The binder covered a stretch of a bacterial YdhG-like domain-containing protein where several strands and their neighbouring loops present a tryptophan, a methionine, a phenylalanine and histidines, with a run of accessible backbone to one side. Nothing was tested at the bench: all structures and effects on binding here are a model's predictions.

Target sequence: MTNSTMNPKVDEFLSKAKKWKEEYEKLRNIVLDCELTEEFKWMHPCYTFEKKNIVLIHGFKEYCALLFHKGALLQDAHGILIQQTENVQAARQIRFTNVQEIVEMETILKAYIYEAIEIEKAGLELGFL

Starting binder, a three-helix minibinder of 63 residues: LSEKVTKKEKRAIRKALRAYKKVYKKGGVPSKAQADFFVYLVDLTRTNPDVFELLVEVLDGED

Predicted complex (target, then binder):
């Protein structure tokens, strides 16, 4: 646990999860490897870089996901970002239906997360593009 | 949703967010409609302080 502390509210969230529990746990471990701060915001695990929201973990009826707060600014080299609805301007998701998909994609997920961190370091906003 | 959220809109948003929070407290997962609206509001927090305050008030507050 080098650069991040496990948040007790996220621990509680995971302990109570019935659907997506294994997926949440794997996603948490991947995201914590990326030197983000773990917070609990808006009923969800949320990960920040210098107090800026980078990714949020959520589980909905048909999938669980990593939600990238400025996902529209990512290159999306692998073509895996999904827009929830046409009204969502910046946020984008990578969606999963099982833990094996997450395991197989770990390196790709970290690359996306590091790119999102670089976007915040550069001060990029949706209006710049 | 306009940049300045009206009192009527705030009331509707609080109602939707309370329902969203209640689903998770019961150990469930939100419906598609609830999920769509939640992600829309989260997206708006980047540019809309009223929306940000409402999410904090309802979802991060004690009830």
């Amino acid at each position: 646990m080098t650069n991040s502390t496990m948040n007790p509210k996220v621990d509680e969230f995971l302990s109570k999860a019935k659907k997506w529990k294994e997926e949440y746990e794997k996603l948490r471990n991947i995201v914590l490897d990326c030197e983000l701060t773990e917070e609990f915001k808006w009923m969800h695990p949320c990960y920040t870089f210098e107090k800026k929201n980078i990714v949020l973990i959520h589980g909905f009826k048909e999938y669980c996901a990593l939600l990238f707060h400025k996902g529209a600014l990512l290159q999306d080299a692998h073509g895996i970002l999904i827009q929830q609805t046409e009204n969502v301007q910046a946020a984008r998701q990578i969606r999963f239906t099982n833990v094996q998909e997450i395991v197989e994609m770990e390196t790709i997920l970290k690359a996306y997360i590091y790119e999102a961190i670089e976007i915040e370091k550069a001060g990029l906003e949706l209006g710049f593009l | 949703l306009s940049e300045k959220v009206t009192k009527k809109e705030k009331r509707a948003i609080r109602k939707a967010l309370r329902a969203y929070k209640k689903v998770y407290k019961k150990g469930g997962v939100p419906s598609k409609a609830q999920a769509d609206f939640f992600v829309y509001l989260v997206d708006l927090t980047r540019t809309n302080p009223d929306v940000f305050e409402l999410l904090v008030e309802v979802l991060d507050g004690e009830d």

The binder's first helix lay against target M43 and H44, and the following loop against target F60. Its second helix reached from F60 to the target loop at Q89 to A91, and joined the third helix in surrounding target W42. A script chose the edits, always in the binder, and applied each set to the best design so far, called the template.

## Trial 1: the loop and helices 2 and 3

P to Q at position 30, V to S at 42, T to F at 45 and L to E at 55 ranked far lower than the template. No reliable bound arrangement emerged. Binder P30 had rested on target F60, and the other three on target W42. Serine and glutamate probably make poor replacements for hydrocarbon against an indole ring, though no edit was tested alone.

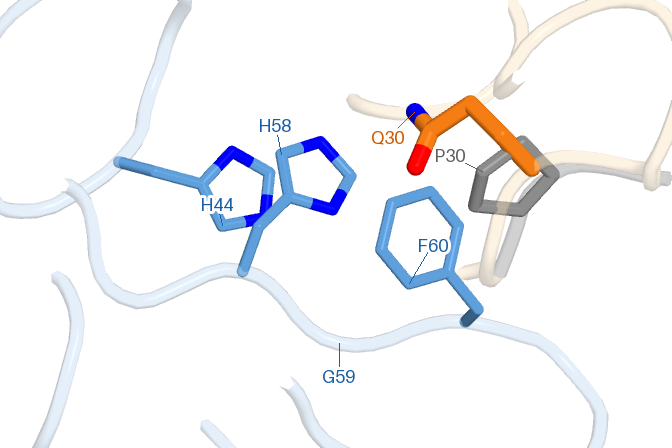
P to Q at binder position 30 near target H44, H58, G59 and F60, with the old side chain gray, the new one orange and target residues blue. These views use one predicted model apiece and draw its polar contacts as dashes; the text goes by what most predictions agree on, which may be fewer bonds.

## Trial 2: along helix 2

A to L at position 35, V to L at 39 and R to M at 46 were predicted to diminish binding greatly. Binder L35 added target H58 to its F60 contact, L39 traded target F60 and V88 for H58 and L67, and M46 stayed against target K70 and A90. Losing arginine's charge may have mattered, but the contacts did not explain so large a drop.

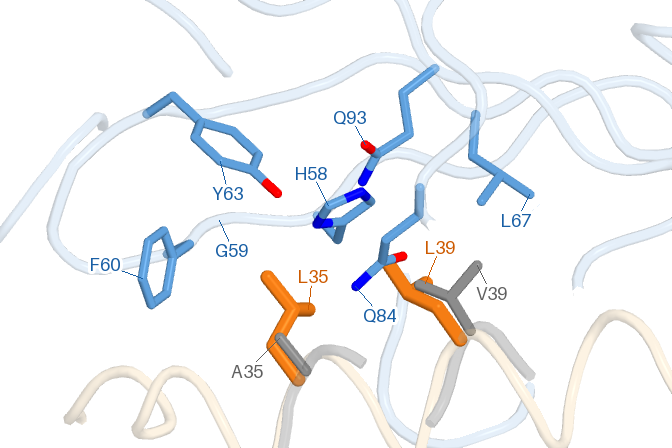
V to L at 39 and A to L at 35, with target H58, F60, L67 and Q84.

## Trial 3: helix 1, the loop and helix 3

With K to E at position 21, V to P at 29 and L to W at 59, the modelled interaction got much weaker. Binder E21 and W59 kept their predecessors' partners, but P29 lost target F60, and binder Y24 lost its hydrogen bond to the backbone of target G59. Proline's rigidity may have disturbed the loop.

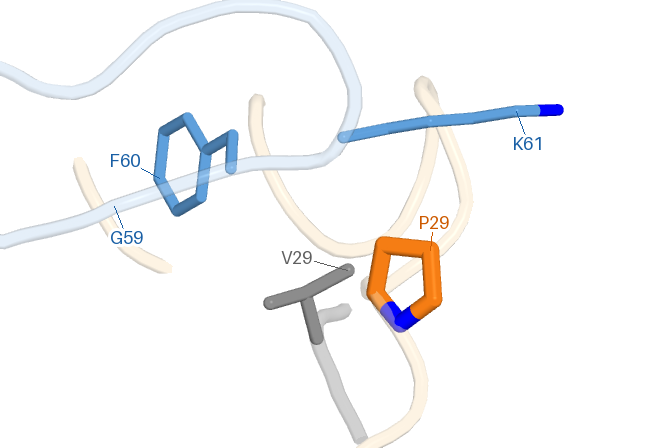
V to P at 29, beside target G59, F60 and K61.

## Trial 4: larger side chains on helix 2

A to F at position 35, V to L at 42 and T to L at 45 were expected to hurt badly. Binder F35 spread from target F60 to H58, G59, Y63 and Q84, while L42 and L45 stayed on target W42. Yet binder D43 lost its packing on target A91, and R46 on A90. The added bulk may have unsettled the helix's far end.

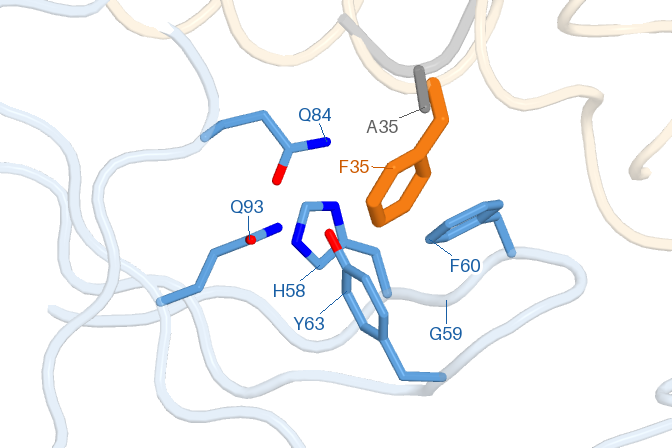
A to F at 35, among target H58, G59, F60, Y63 and Q84.

## Trial 5: all three helices

Y to E at position 24, F to V at 37, L to M at 55 and V to D at 56 left the ranking about level. Binder E24 packed on target M43 and H44 without tyrosine's bond to G59. Binder D56 gained a hydrogen bond to target W42, M55 stayed on that ring, and position 37 remained off the interface. Gains and losses may have cancelled, and the template was kept.

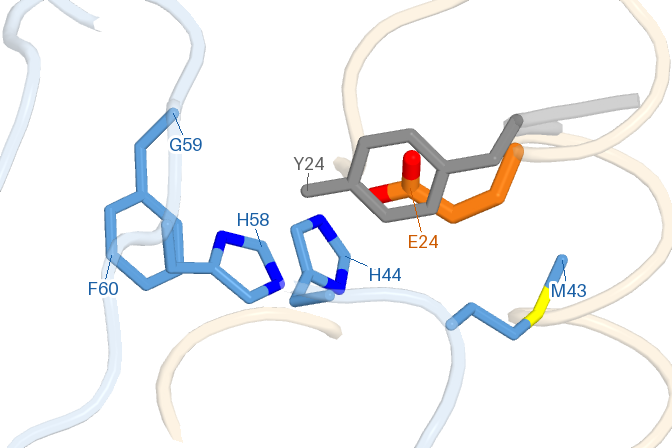
Y to E at 24, near target M43, H44 and G59.

## Trial 6: helices 1 and 2

Y to N at position 24, F to E at 38, V to T at 39 and T to L at 45 ranked much lower. The model could not place the binder with confidence. Binder Y24 and F38 had both lain on target H44, and V39 on target F60, Q84 and V88. Making all three more polar plausibly stripped away too much nonpolar packing.

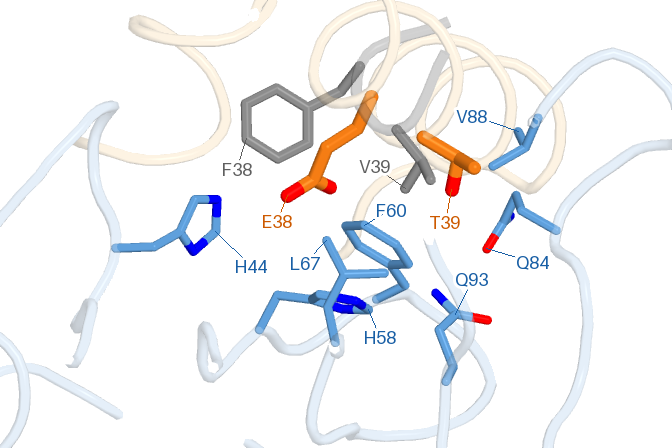
V to T at 39 and F to E at 38, laid onto the template's pose near target H44, F60, Q84 and V88.

## Trial 7: amides and a ring

K to Q at position 21, D to N at 43 and L to F at 59 were predicted to diminish binding sharply. Binder Q21 and F59 retained the old contacts. Binder N43 still bonded to the backbone of target A90 and A91, but no longer to Q89. Aspartate can accept hydrogen bonds on both oxygens, so it may suit a row of backbone NH groups better than asparagine.

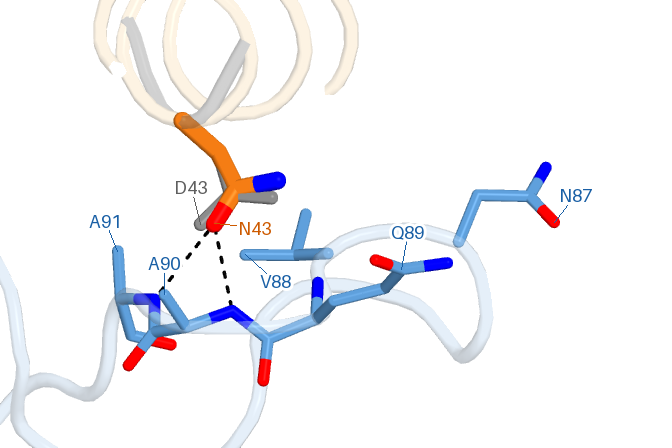
D to N at 43, against the target loop from N87 to A91.

## Trial 8: positions 21, 24 and 45

The modelled interaction became far weaker with K to I at position 21, Y to S at 24 and T to F at 45. No dependable pose remained. Binder K21 had touched target M43, Y24 target H44 and G59, and T45 target W42. Serine may be too short to span that gap, and phenylalanine at 45 had now appeared in both this collapse and that of trial 1.

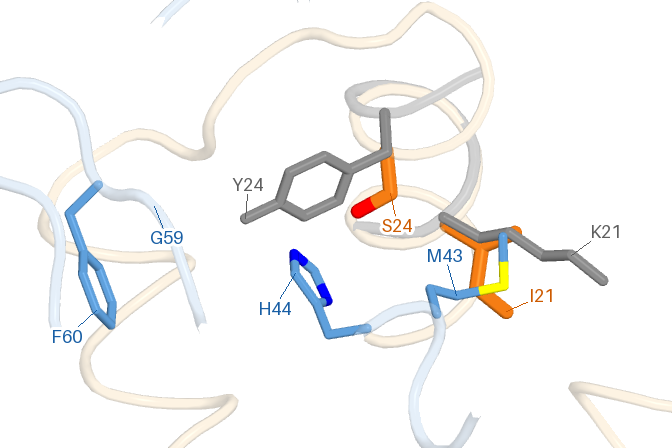
Y to S at 24 and K to I at 21, with target M43, H44 and G59.

## Trial 9: positions 24, 38, 39 and 43

Y to M at position 24, F to V at 38, V to L at 39 and D to E at 43 were predicted to boost binding. Binder M24 gave up the bond to target G59 but packed on target F13, M43 and H44, a largely nonpolar patch suited to a flexible methionine. Binder L39 reached target H58 and L67, and E43 preserved the backbone bonds to target Q89, A90 and A91. Binder V38 lost steady contact, while K25 gained a backbone hydrogen bond to target K16. All four edits entered the template, with no way to credit just one.

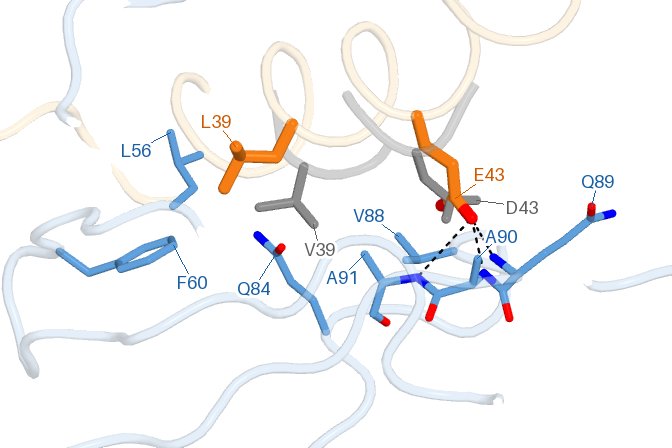
D to E at 43 and V to L at 39, with target F60, Q84 and V88 through A91.

## Trial 10: positions 35, 38 and 43

A to L at position 35, V to F at 38 and E to D at 43 ranked higher and were carried forward. Binder L35 covered target H58 as well as F60, the restored F38 returned to target W42 and H44, and D43 held the same backbone bonds as glutamate. Fuller packing against the target's rings probably helped. The leucines at 35 and 39 had also been in trial 2, which differed only in having Y24 and M46, so that drop seemingly depended on one or both of those residues.

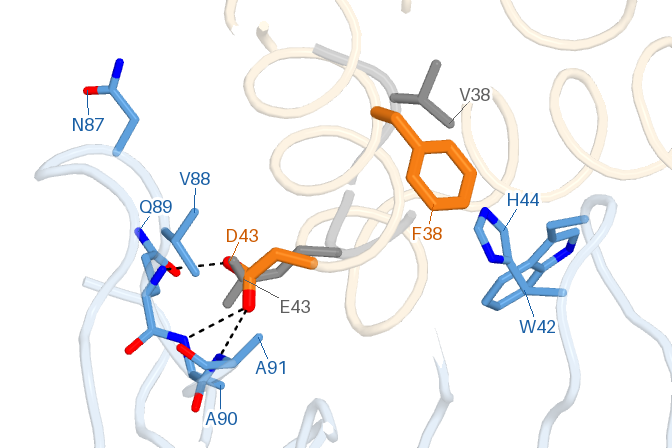
E to D at 43 and V to F at 38, with target W42, H44 and Q89 through A91.

## Trial 11: conservative swaps

S to T at position 31, L to V at 35, F to L at 52 and L to M at 55 were expected to hurt. Binder V35 kept target F60 but lost H58, and L52 only grazed target W42. Binder M55 held its contact, and T31 made no lasting one. The smaller side chains at 35 and 52 probably left those rings less covered.

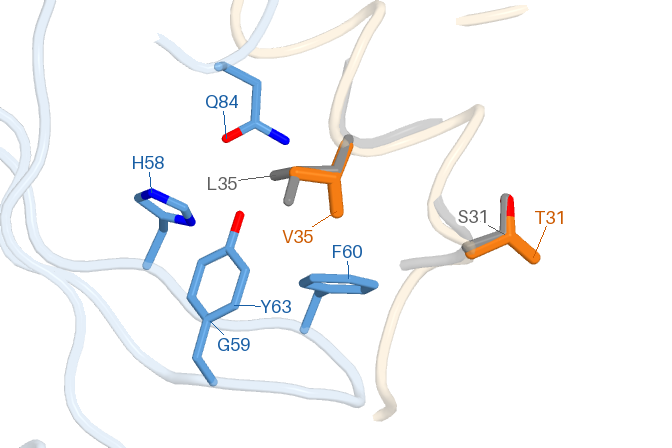
L to V at 35 and S to T at 31, near target H58 and F60.

## Trial 12: helices 2 and 3

T to I at position 47, L to I at 55 and L to E at 59 ranked far below the template. The predicted complex became unreliable. Position 47 had been off the interface, whereas binder L55 and L59 had lain on target W42, with L59 also on M43. A charge against these nonpolar side chains was the likeliest cost.

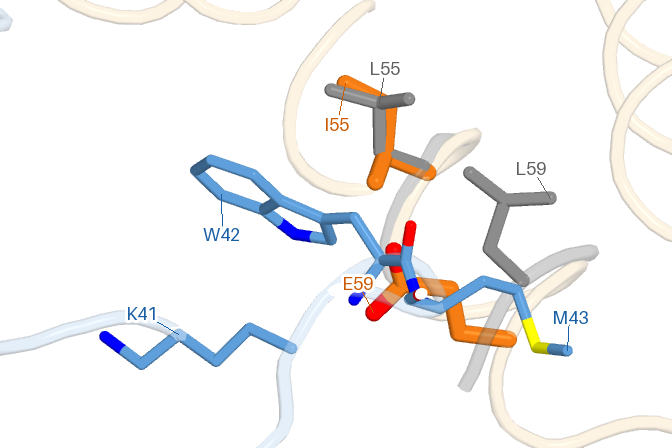
L to E at 59 and L to I at 55, laid onto the template's pose beside target K41, W42 and M43.

## Trial 13: positions 24, 29, 39 and 55

After M to K at position 24, V to I at 29, L to T at 39 and L to M at 55, the modelled interaction was much weaker. Binder K24 bonded to target H44 but lost F13, and T39 bonded to target Q84 but lost L67. Binder I29 moved from target G59 and F60 to K61, M55 stayed put, and backbone bonds to target K16 and K18 vanished. The new hydrogen bonds apparently did not repay these losses.

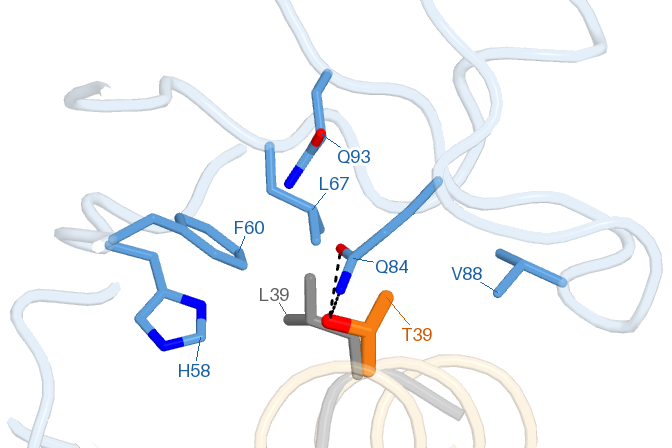
L to T at 39, among target L67, Q84 and V88.

## Trial 14: positions 32, 35, 39 and 60

K to E at position 32, L to D at 35, L to I at 39 and D to T at 60 were expected to hurt considerably. Binder E32 left target F60, and D35 put a charge against that ring while losing H58. Binder I39 kept leucine's partners and added F60, but T60 lost target K41 and W42, including the backbone bond. Several anchors seem to have loosened together.

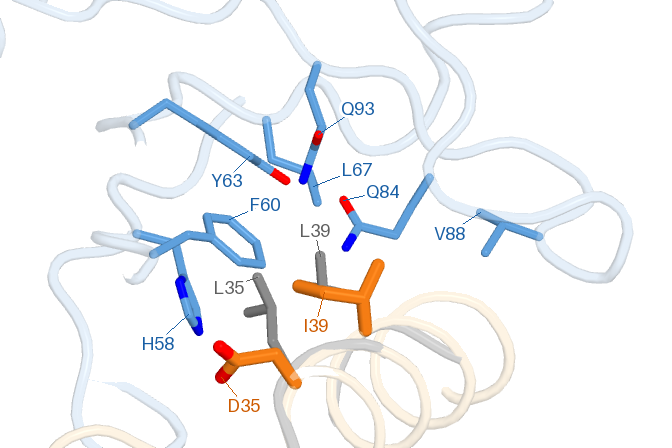
L to I at 39 and L to D at 35, with target H58, F60, L67 and Q84.

## Trial 15: positions 20, 25, 35 and 40

Y to K at position 20, K to Y at 25, L to F at 35 and Y to Q at 40 ranked far lower. The binder had no trustworthy placement. Binder Y20 had both packed on and bonded to target H44, a pairing lysine would struggle to reproduce. Contacts of binder K25 with target M43, L35 with H58 and F60, and Y40 with N87 were also at stake.

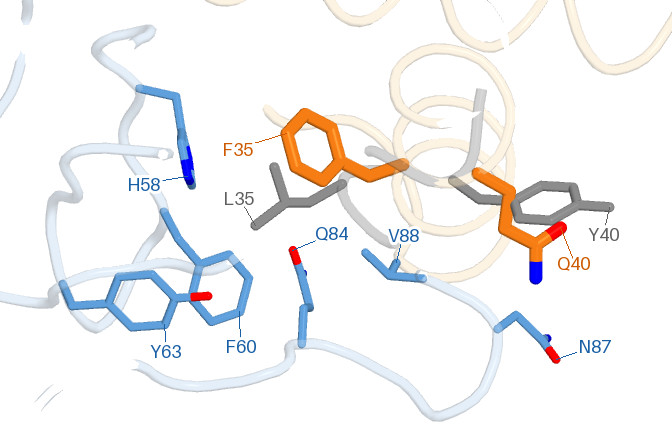
L to F at 35 and Y to Q at 40, laid onto the template's pose near target H58, F60 and N87.

## Trial 16: positions 20, 38, 39 and 55

A steep loss of binding was predicted for Y to T at position 20, F to Q at 38, L to S at 39 and L to F at 55. The model settled on no convincing complex. The binder's rings against target H44 were gone, and serine probably could not reach target L67 as leucine had. Binder F55 also added bulk beside target W42.

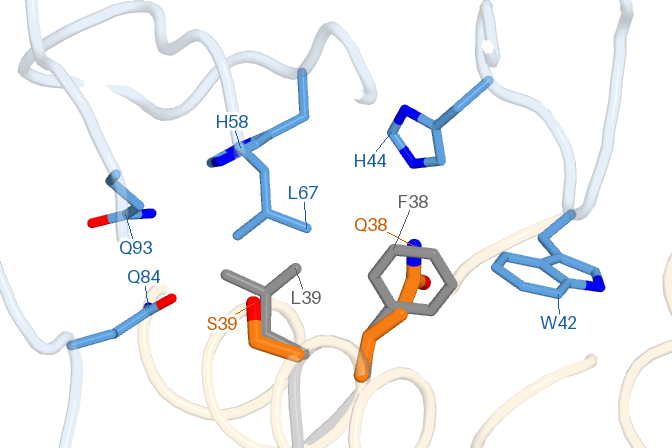
L to S at 39 and F to Q at 38, laid onto the template's pose with target W42, H44, L67 and Q84.

## Trial 17: aromatic and branched replacements

Y to H at position 20, K to F at 25, L to I at 35 and Y to K at 40 made the modelled interaction far weaker. The docking was again uncertain. These were the positions edited in trial 15, suggesting that at least one is sensitive. Histidine's shorter reach toward target H44 was one possible cause.

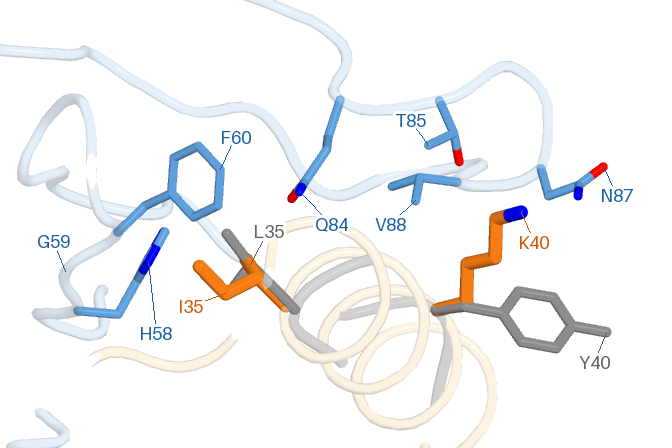
L to I at 35 and Y to K at 40, laid onto the template's pose near target H58, F60 and N87.

## Trial 18: positions 35, 36 and 38

L to I at position 35, D to M at 36 and F to W at 38 ranked much lower. The binder shifted, and none of the new residues held a steady contact. Methionine could not replace binder D36's hydrogen bond to target Q84, and tryptophan may have been too large for the space by target W42 and H44.

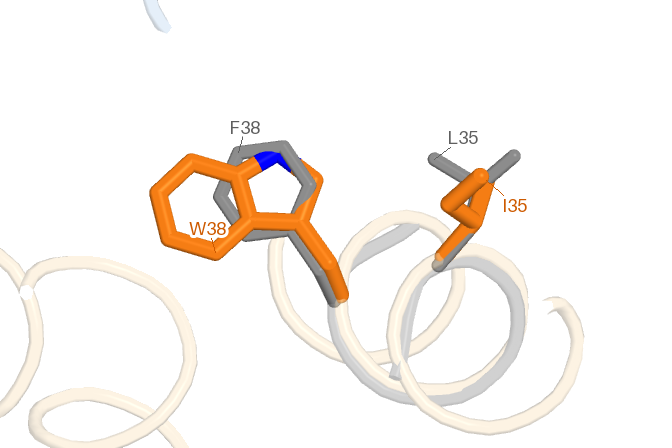
F to W at 38 and L to I at 35, with the old binder laid onto the new pose and no target residue close enough to draw.

## What the target wants

The best design came from trial 10. It ranked above the start, with a confidently predicted interface, and differed by Y to M at position 24, A to L at 35 and V to L at 39.

Final binder: LSEKVTKKEKRAIRKALRAYKKVMKKGGVPSKAQLDFFLYLVDLTRTNPDVFELLVEVLDGED

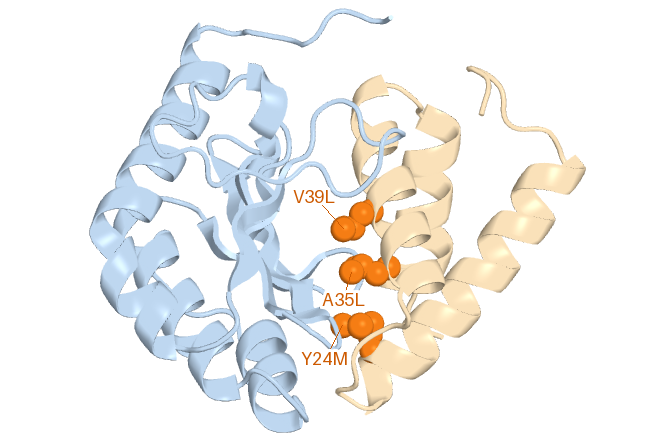
The whole final complex, with the target pale blue, the binder pale orange and side chains that differ from the start as orange spheres.

Because edits came in groups, preferences at single positions are inferences. The predictions favor nonpolar cover around target W42 and M43, supplied by binder F38, V42, F52, L55 and L59, with a modest threonine at 45. They favor binder Y20 on target H44, methionine at 24 reaching target F13, leucine at 35 over target H58 and F60, and leucine at 39 against target L67.

Polar groups are favored where they have partners: a carboxylate at binder position 43 for the backbone of target Q89 to A91, D36 for target Q84, R46 for target Q89, and D60 for the backbone of target W42. The predictions argue against charged or small polar residues at the nonpolar positions, against large rings at 35 or 45, and against giving up those polar anchors for extra packing.